# Side-chain changes in an antibody Fv against PTS cellobiose transporter subunit IIB

The site on this target, subunit IIB of a Lactobacillales PTS cellobiose transporter, poses a mixed chemical problem. A proline-rich, nonpolar stretch runs into a helix bearing lysines and a glutamate, so a binder must cover greasy surface without burying charges unpaired.

Target sequence: MKRALIICAGGMSSSLIAKKTTDYLQGKGKDIELDATSQSQGAKMIEKDEFDLYLVSPQTKMYFSSLEKAANKKGKPIVNIPPQAYVPIPMGIEKMAKLVENNI

Starting Fv: VH: QVQLVQSGAEVKKPGASVKVSCKASGYTFTDYFMNWMRQAPGQGLEWMGWIDPEYGLATYADKFQGRVTFTLDTSISTAYMELSRLRSDDTAVYYCARFDVRLDKQRDYWGQGTLVTVSS VL: DVVMTQSPLSLPVTLGQPASISCRSSQSLLPNISITFFHWYLQKPGQSPQLLIYLVSNRESGVPDRFSGSGSGTDFTLKISRVEAEDVGVYYCMQLYYMPLTFGQGTKLEIK

Modelled complex:
């Protein structure tokens, strides 16, 4: 099981995107699980080193450089989520899933 | 300014294929899905599918699966829709559209439409 | 597929009078989130469809405030407080929460 973490501003949108993307990927036979956390917890979660990929939401893009330093120290990839992927509908979930597959 | 310009009207016989182009300008072509719709004369709108220009990944509505193909030429920011084994009930205006699906804002841009007439 | 059912399909209206169009989805568009991915489009004669109201109730840029949208779950309504000649055309509802994306049959608004 590979695991990816969405680092976001908070709120239910990120948890729903994580769940729908997980269901989509597992429905395609990919052994990948997404979870979400707030930006304020991002560096702590990276330090725990429990994830294989970090995804930074559009609303938290300004924190990318600091989160990137933390992820690089753990040797883990981190990418920005494009705005069109950060929507809990089929169009967004398909784009999010492909972003995860190509970077995990 | 965002603009989608489609190829001109086509007349085809049953059993033929048609390929409609949609040239995009005014935005980064790979950032947005391209959607395809059609509208038979006097009828409503029907979604045919979409393509993600970033990955070349197409999704087709079940009704069109096996007859429609979406392709791209990203060097000229152009999407293509090809419909094969045409029937008379494929006579319609075909539209490309870029839907913006951001949570904080929604915005659409549509091509002008391409009339495809299928007649014997 | 989620079927979007519009009523009425033909809507003759006297200039200056109100108009109302309903759209019903065969499946709820209100999952456990606060956002409903439901739009209204207007197709004026001889033109491409244009987005009118997005996410149930938000007017697109340039849309007059005489247009309003409301609804939730399965039942949605577009209202025009005072119909003008430029409002003539076919109105479509659309949902994009479920695959495939689906449109209503259209409501043709005419001046009588």
């Amino acid at each position: 099981m590979k695991r990816a973490l969405i680092i976001c501003a908070g709120g239910m949108s990120s948890s729903l995107i994580a769940k729908k993307t997980t269901d989509y990927l597992q429905g395609k036979g990919k052994d990948i699980e997404l979870d979400a956390t707030s930006q304020s917890q991002g560096a702590k979660m990276i330090e725990k080193d429990e994830f294989d990929l970090y995804l930074v939401s559009p609303q938290t893009k300004m924190y990318f450089s600091s989160l990137e330093k933390a992820a690089n120290k753990k040797g883990k990839p981190i990418v920005n989520i494009p705005p069109q992927a950060y929507v809990p509908i089929p169009m967004g979930i398909e784009k999010m899933a492909k972003l995860v597959e190509n970077n995990i | 300014q965002v603009q989608l310009v489609q190829s001109g009207a086509e007349v085809k016989k049953p059993g033929a294929s048609v390929k409609v182009s949609c040239k995009a300008s005014g935005y980064t072509f790979t950032d947005y899905f391209m959607n395809w719709m059609r509208q038979a004369p006097g009828q409503g709108l029907e979604w045919m599918g979409w393509i993600d220009p970033e990955y070349g990944l197409a999704t087709y509505a079940d009704k069109f699966q096996g007859r429609v193909t979406f392709t791209l030429d990203t060097s000229i920011s152009t999407a293509y829709m090809e419909l094969s084994r045409l029937r008379s009930d494929d006579t319609a205006v075909y539209y490309c559209a870029r839907f913006d699906v951001r949570l904080d804002k929604q915005r659409d841009y549509w091509g002008q439409g391409t009339l495809v007439t299928v007649s014997s | 597929d989620v079927v979007m059912t519009q009523s009425p399909l033909s809507l003759p209206v006297t200039l200056g009078q109100p108009a109302s169009i309903s759209c019903r989805s065969s499946q709820s568009l209100l999952p456990n989130i606060s956002i409903t991915f439901f739009h209204w489009y207007l197709q004026k004669p001889g033109q491409s469809p244009q987005l009118l109201i997005y996410l149930v109730s938000n007017r697109e840029s340039g849309v007059p405030d005489r247009f309003s949208g409301s609804g939730s779950g399965t039942d949605f309504t577009l209202k025009i407080s005072r119909v003008e000649a430029e409002d003539v055309g076919v109105y479509y509802c659309m949902q994009l929460y479920y695959m495939p994306l689906t449109f209503g049959q259209g409501t043709k608004l005419e001046i009588k």

Numbering is sequential along each chain and follows no antibody scheme. All structures and outcomes are computational, coming from a prediction of the interface and not from an assay. Each variant is built on and compared with the working design, the best one so far.

## Light-chain L96->W

If L96->W is introduced, the predicted result is a large impairment of binding. This CDR-L3 position rests against target I89 with either side chain. The indole may be too bulky, but the contacts alone do not explain the loss.

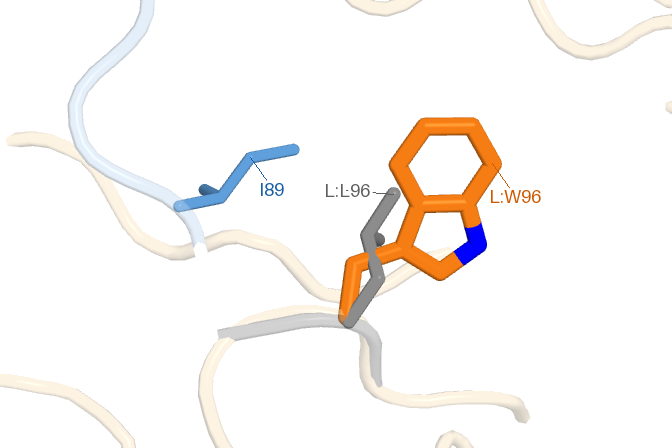
Light-chain L96->W beside target I89, with the old side chain gray, the new one orange and target residues blue. Only one of the repeated predictions is pictured each time, with dashes for its possible hydrogen bonds; the discussion ignores those that don't recur across predictions.

## Heavy-chain L57->V

What L57->V does is leave predicted binding about as it was. In CDR-H2, leucine lies against target E94, whereas the shorter valine only grazes target E94 and K98. Heavy-chain L103 also loses target V87. These contacts appear to matter little, and the working design keeps leucine.

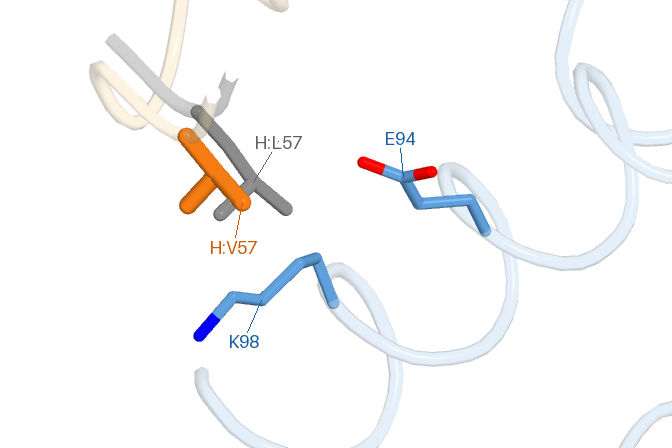
Heavy-chain L57->V with target E94 and K98.

## Heavy-chain E54->Y/R102->W

The predicted affinity conferred by E54->Y/R102->W falls far below that of the working design. Beforehand, E54 in CDR-H2 forms a salt bridge with target K95, and R102 in CDR-H3 touches target P83. The variant cannot be placed reliably on the target. Losing the charge pair is a plausible cause, but neither change is tested alone.

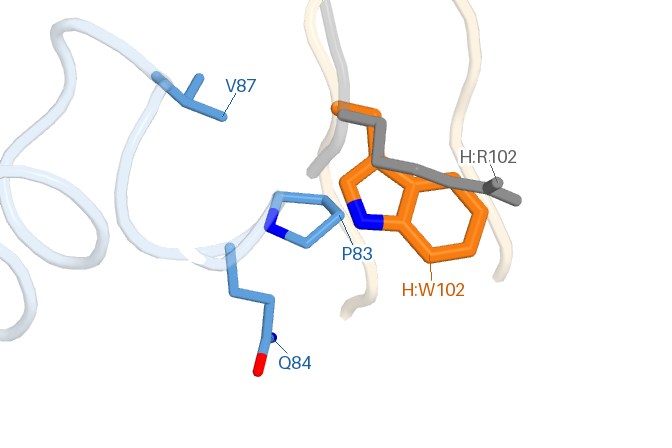
Heavy-chain R102->W with target P83, Q84 and V87.

## Light-chain Y97->F

The finding for Y97->F is that computed binding deteriorates. Either ring in CDR-L3 only skims target K20, P88, I89 and P90. Elsewhere, target Q84 loses its packing with heavy-chain Y32 and its hydrogen bonds to heavy-chain D100 and the V101 backbone, suggesting that removing the hydroxyl acts indirectly.

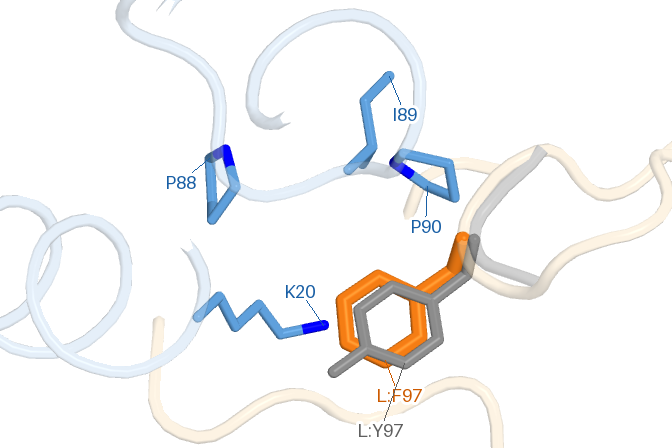
Light-chain Y97->F with target K20, P88, I89 and P90.

## Heavy-chain R102->F

In terms of predicted binding, R102->F is neither a clear gain nor a clear loss, and it is not kept. Both side chains meet target P83. Heavy-chain Y55 gains a hydrogen bond to target N102, and heavy-chain L103 trades target V87 for S13 and Y86, while two hydrogen bonds to target Q84 disappear. These shifts may cancel out.

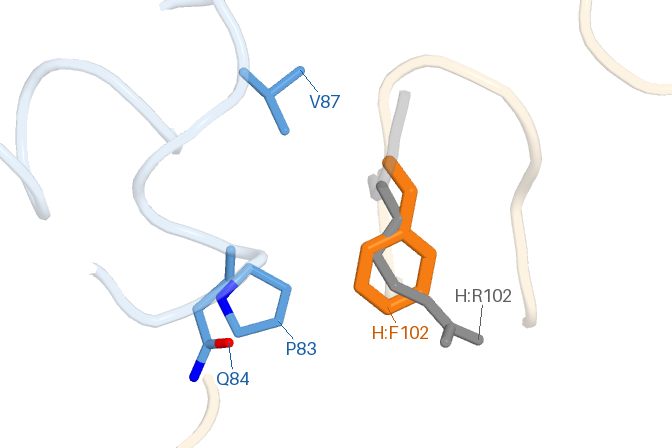
Heavy-chain R102->F with target P83, Q84 and V87.

## Heavy-chain Y55->R

The Y55->R variant is predicted to bind the target far worse. The CDR-H2 tyrosine lies against target K98, but with arginine no dependable arrangement of the complex emerges. A positive charge near target K95 and K98 could be repelled.

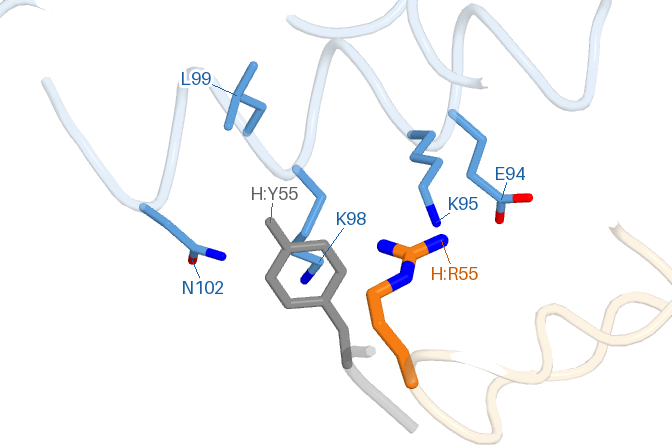
Heavy-chain Y55->R with target E94, K95, K98, L99 and N102.

## Heavy-chain Y55->E

If Y55->E is introduced, the computed verdict is severe impairment. Glutamate still reaches target K98, but heavy-chain L57 and T59 lose their contacts with target E94, and the heavy-chain V101 backbone loses its hydrogen bond to target Q84. Since both charges fare badly, the position probably favors a neutral ring against the lysine's hydrocarbon stem.

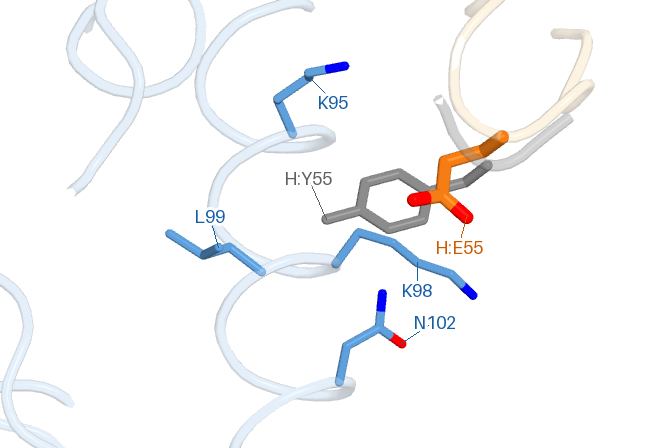
Heavy-chain Y55->E with target K95, K98, L99 and N102.

## Heavy-chain D52->M

What D52->M does is sharply reduce predicted binding. The CDR-H2 aspartate forms a salt bridge with target K95, and the methionine variant has no trustworthy placement. A longer, uncharged side chain cannot pair with the lysine's charge, which likely contributes.

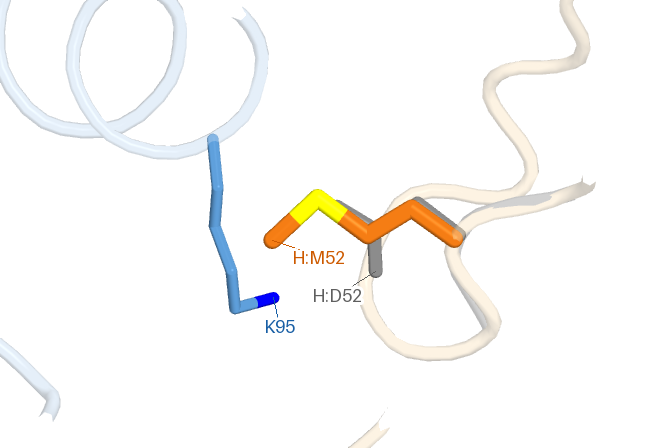
Heavy-chain D52->M with target K95, the variant overlaid on the working design's pose.

## Heavy-chain Y55->F/R102->S

The predicted affinity conferred by Y55->F/R102->S exceeds that of the working design, and both changes are carried forward. Phenylalanine keeps the contact with target K98 and adds target N102, while serine still meets target P83. The pair retains an aromatic ring and sheds a flexible cation, which may suit a lysine-bearing site, but the benefit cannot be assigned to either change.

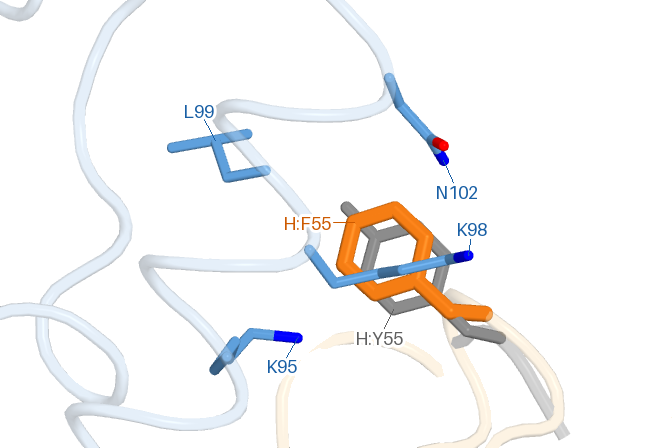
Heavy-chain Y55->F with target K95, K98, L99 and N102.

## Light-chain M99->K

For M99->K, modelled binding improves, and the change joins the working design. Like methionine, this CDR-L3 lysine lies against target P90, but it adds a salt bridge to target E94, the likely source of the gain. Heavy-chain W50 loses its hydrogen bond to that glutamate, while heavy-chain F33 and F55 gain contact with target Q84 and K95, respectively.

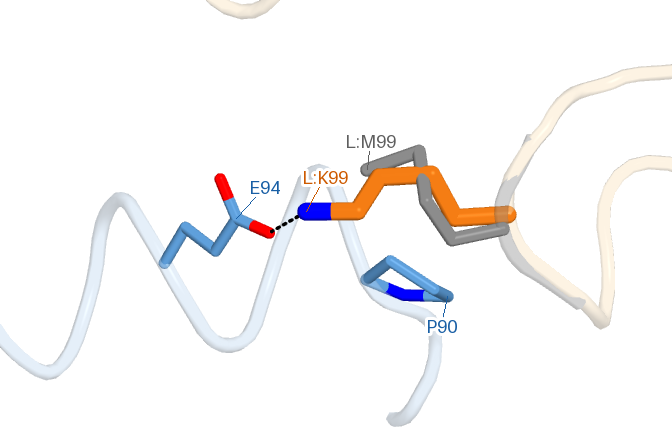
Light-chain M99->K with target P90 and E94.

## Light-chain F37->G

In terms of predicted binding, F37->G is a step backward. The CDR-L1 ring covers target V87, P88 and I89, whereas glycine makes no lasting contact. Light-chain I35 picks up target P88, apparently too little to replace the ring, and the newly gained contacts of heavy-chain F33 and F55 lapse.

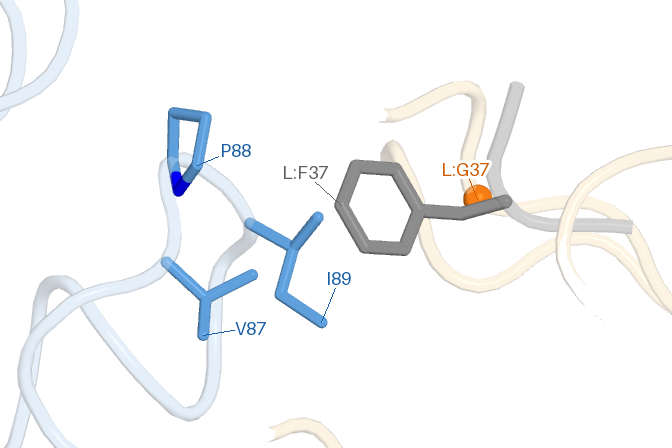
Light-chain F37->G with target V87, P88 and I89.

## Heavy-chain D52->S

The D52->S variant is expected to bind far worse. Serine gives up the salt bridge to target K95 and has no stable target partner. Heavy-chain F33 and V101 also lose packing against target Q84, although heavy-chain W50 regains its hydrogen bond to target E94. With both a small polar residue and methionine faring poorly, the carboxylate seems to be what matters.

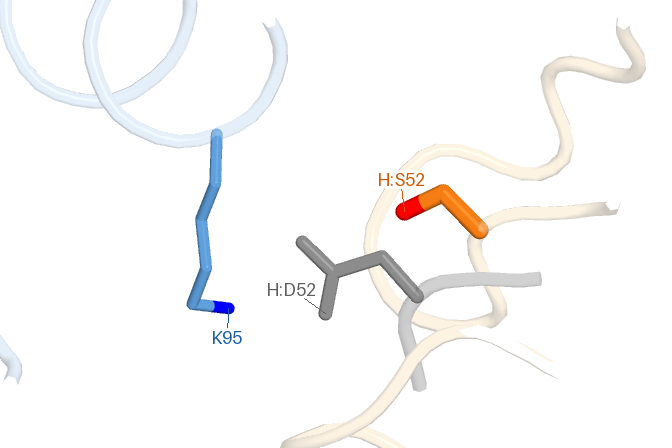
Heavy-chain D52->S with target K95.

## Heavy-chain N35->L

If N35->L is introduced, the prediction is improved binding, and the change is carried forward. The CDR-H1 asparagine hardly reaches target M91, whereas leucine settles against it, plausibly a better match for the nonpolar methionine. Heavy-chain W50 gains packing against target E94, and light-chain L96 loses target I89.

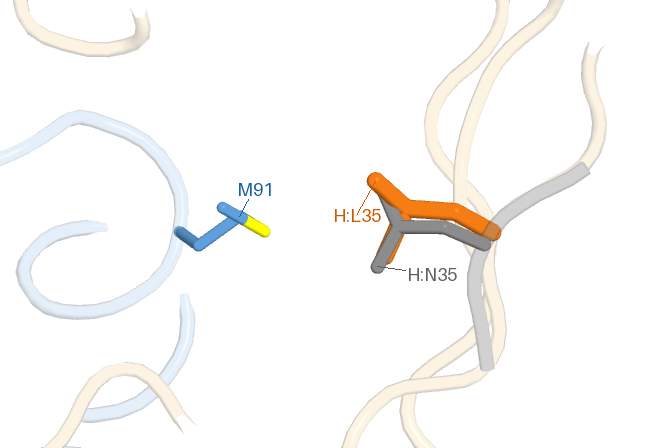
Heavy-chain N35->L with target M91.

## Heavy-chain Y32->I/F33->L

The effect of Y32->I/F33->L is to reduce computed binding greatly. In CDR-H1, isoleucine only brushes target Q84, where tyrosine sat closely, and leucine keeps target M91 but loses Q84 and K95. Heavy-chain D52 and F55 lose packing against target K95 and L99, respectively, while light-chain L96 and L101 gain target I89 and M91. The smaller side chains probably cover too little surface, though their effects are not separated.

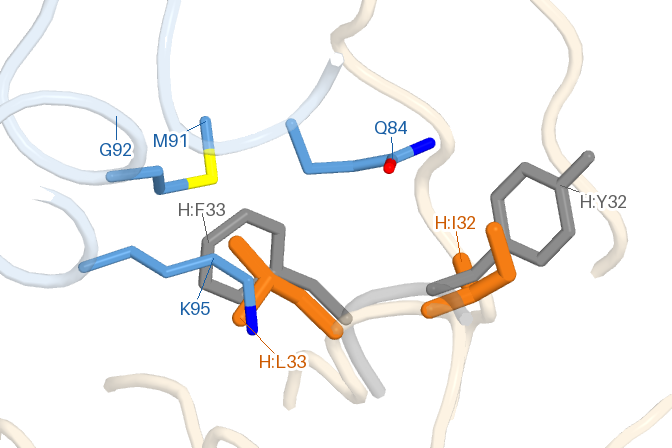
Heavy-chain Y32->I/F33->L with target Q84, M91, G92 and K95.

## Heavy-chain Y32->F

The predicted affinity conferred by Y32->F roughly equals that of the working design, which retains tyrosine. Both rings rest against target Q84, so the hydroxyl appears dispensable.

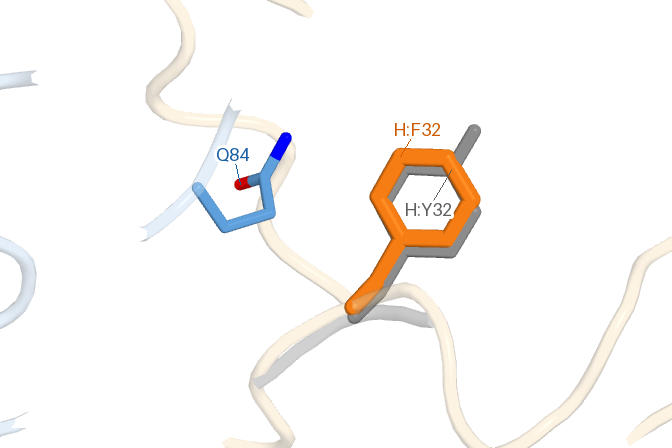
Heavy-chain Y32->F with target Q84.

## Heavy-chain N35->L/Y55->F/R102->S with light-chain M99->K

The best design overall combines these four changes. Its interface is modelled with confidence, and its predicted binding is far better than that of the start.

Final Fv: VH: QVQLVQSGAEVKKPGASVKVSCKASGYTFTDYFMLWMRQAPGQGLEWMGWIDPEFGLATYADKFQGRVTFTLDTSISTAYMELSRLRSDDTAVYYCARFDVSLDKQRDYWGQGTLVTVSS VL: DVVMTQSPLSLPVTLGQPASISCRSSQSLLPNISITFFHWYLQKPGQSPQLLIYLVSNRESGVPDRFSGSGSGTDFTLKISRVEAEDVGVYYCMQLYYKPLTFGQGTKLEIK

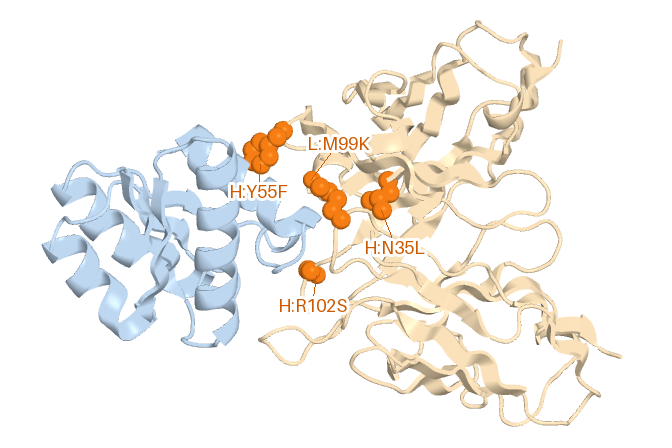
The final complex, with the target pale blue, the binder pale orange and side chains that differ from the start as orange spheres.

On the target's nonpolar stretch, the predictions favor close hydrophobic cover. This means an aromatic light-chain F37 over target V87, P88 and I89, and heavy-chain L35 joining F33, W50 and V101 around target M91. On the helix they favor matched charges, with heavy-chain D52, and possibly E54, pairing with target K95, and light-chain K99 with target E94. Heavy-chain position 55 does best with a neutral ring against target K98, while heavy-chain positions 57 and 102 tolerate some variation.

The predictions argue against a charge at heavy-chain 55, removing the acid at heavy-chain 52, and replacing the rings at heavy-chain 32 and 33 together. They also disfavor tryptophan at light-chain 96, glycine at light-chain 37 and loss of the light-chain Y97 hydroxyl.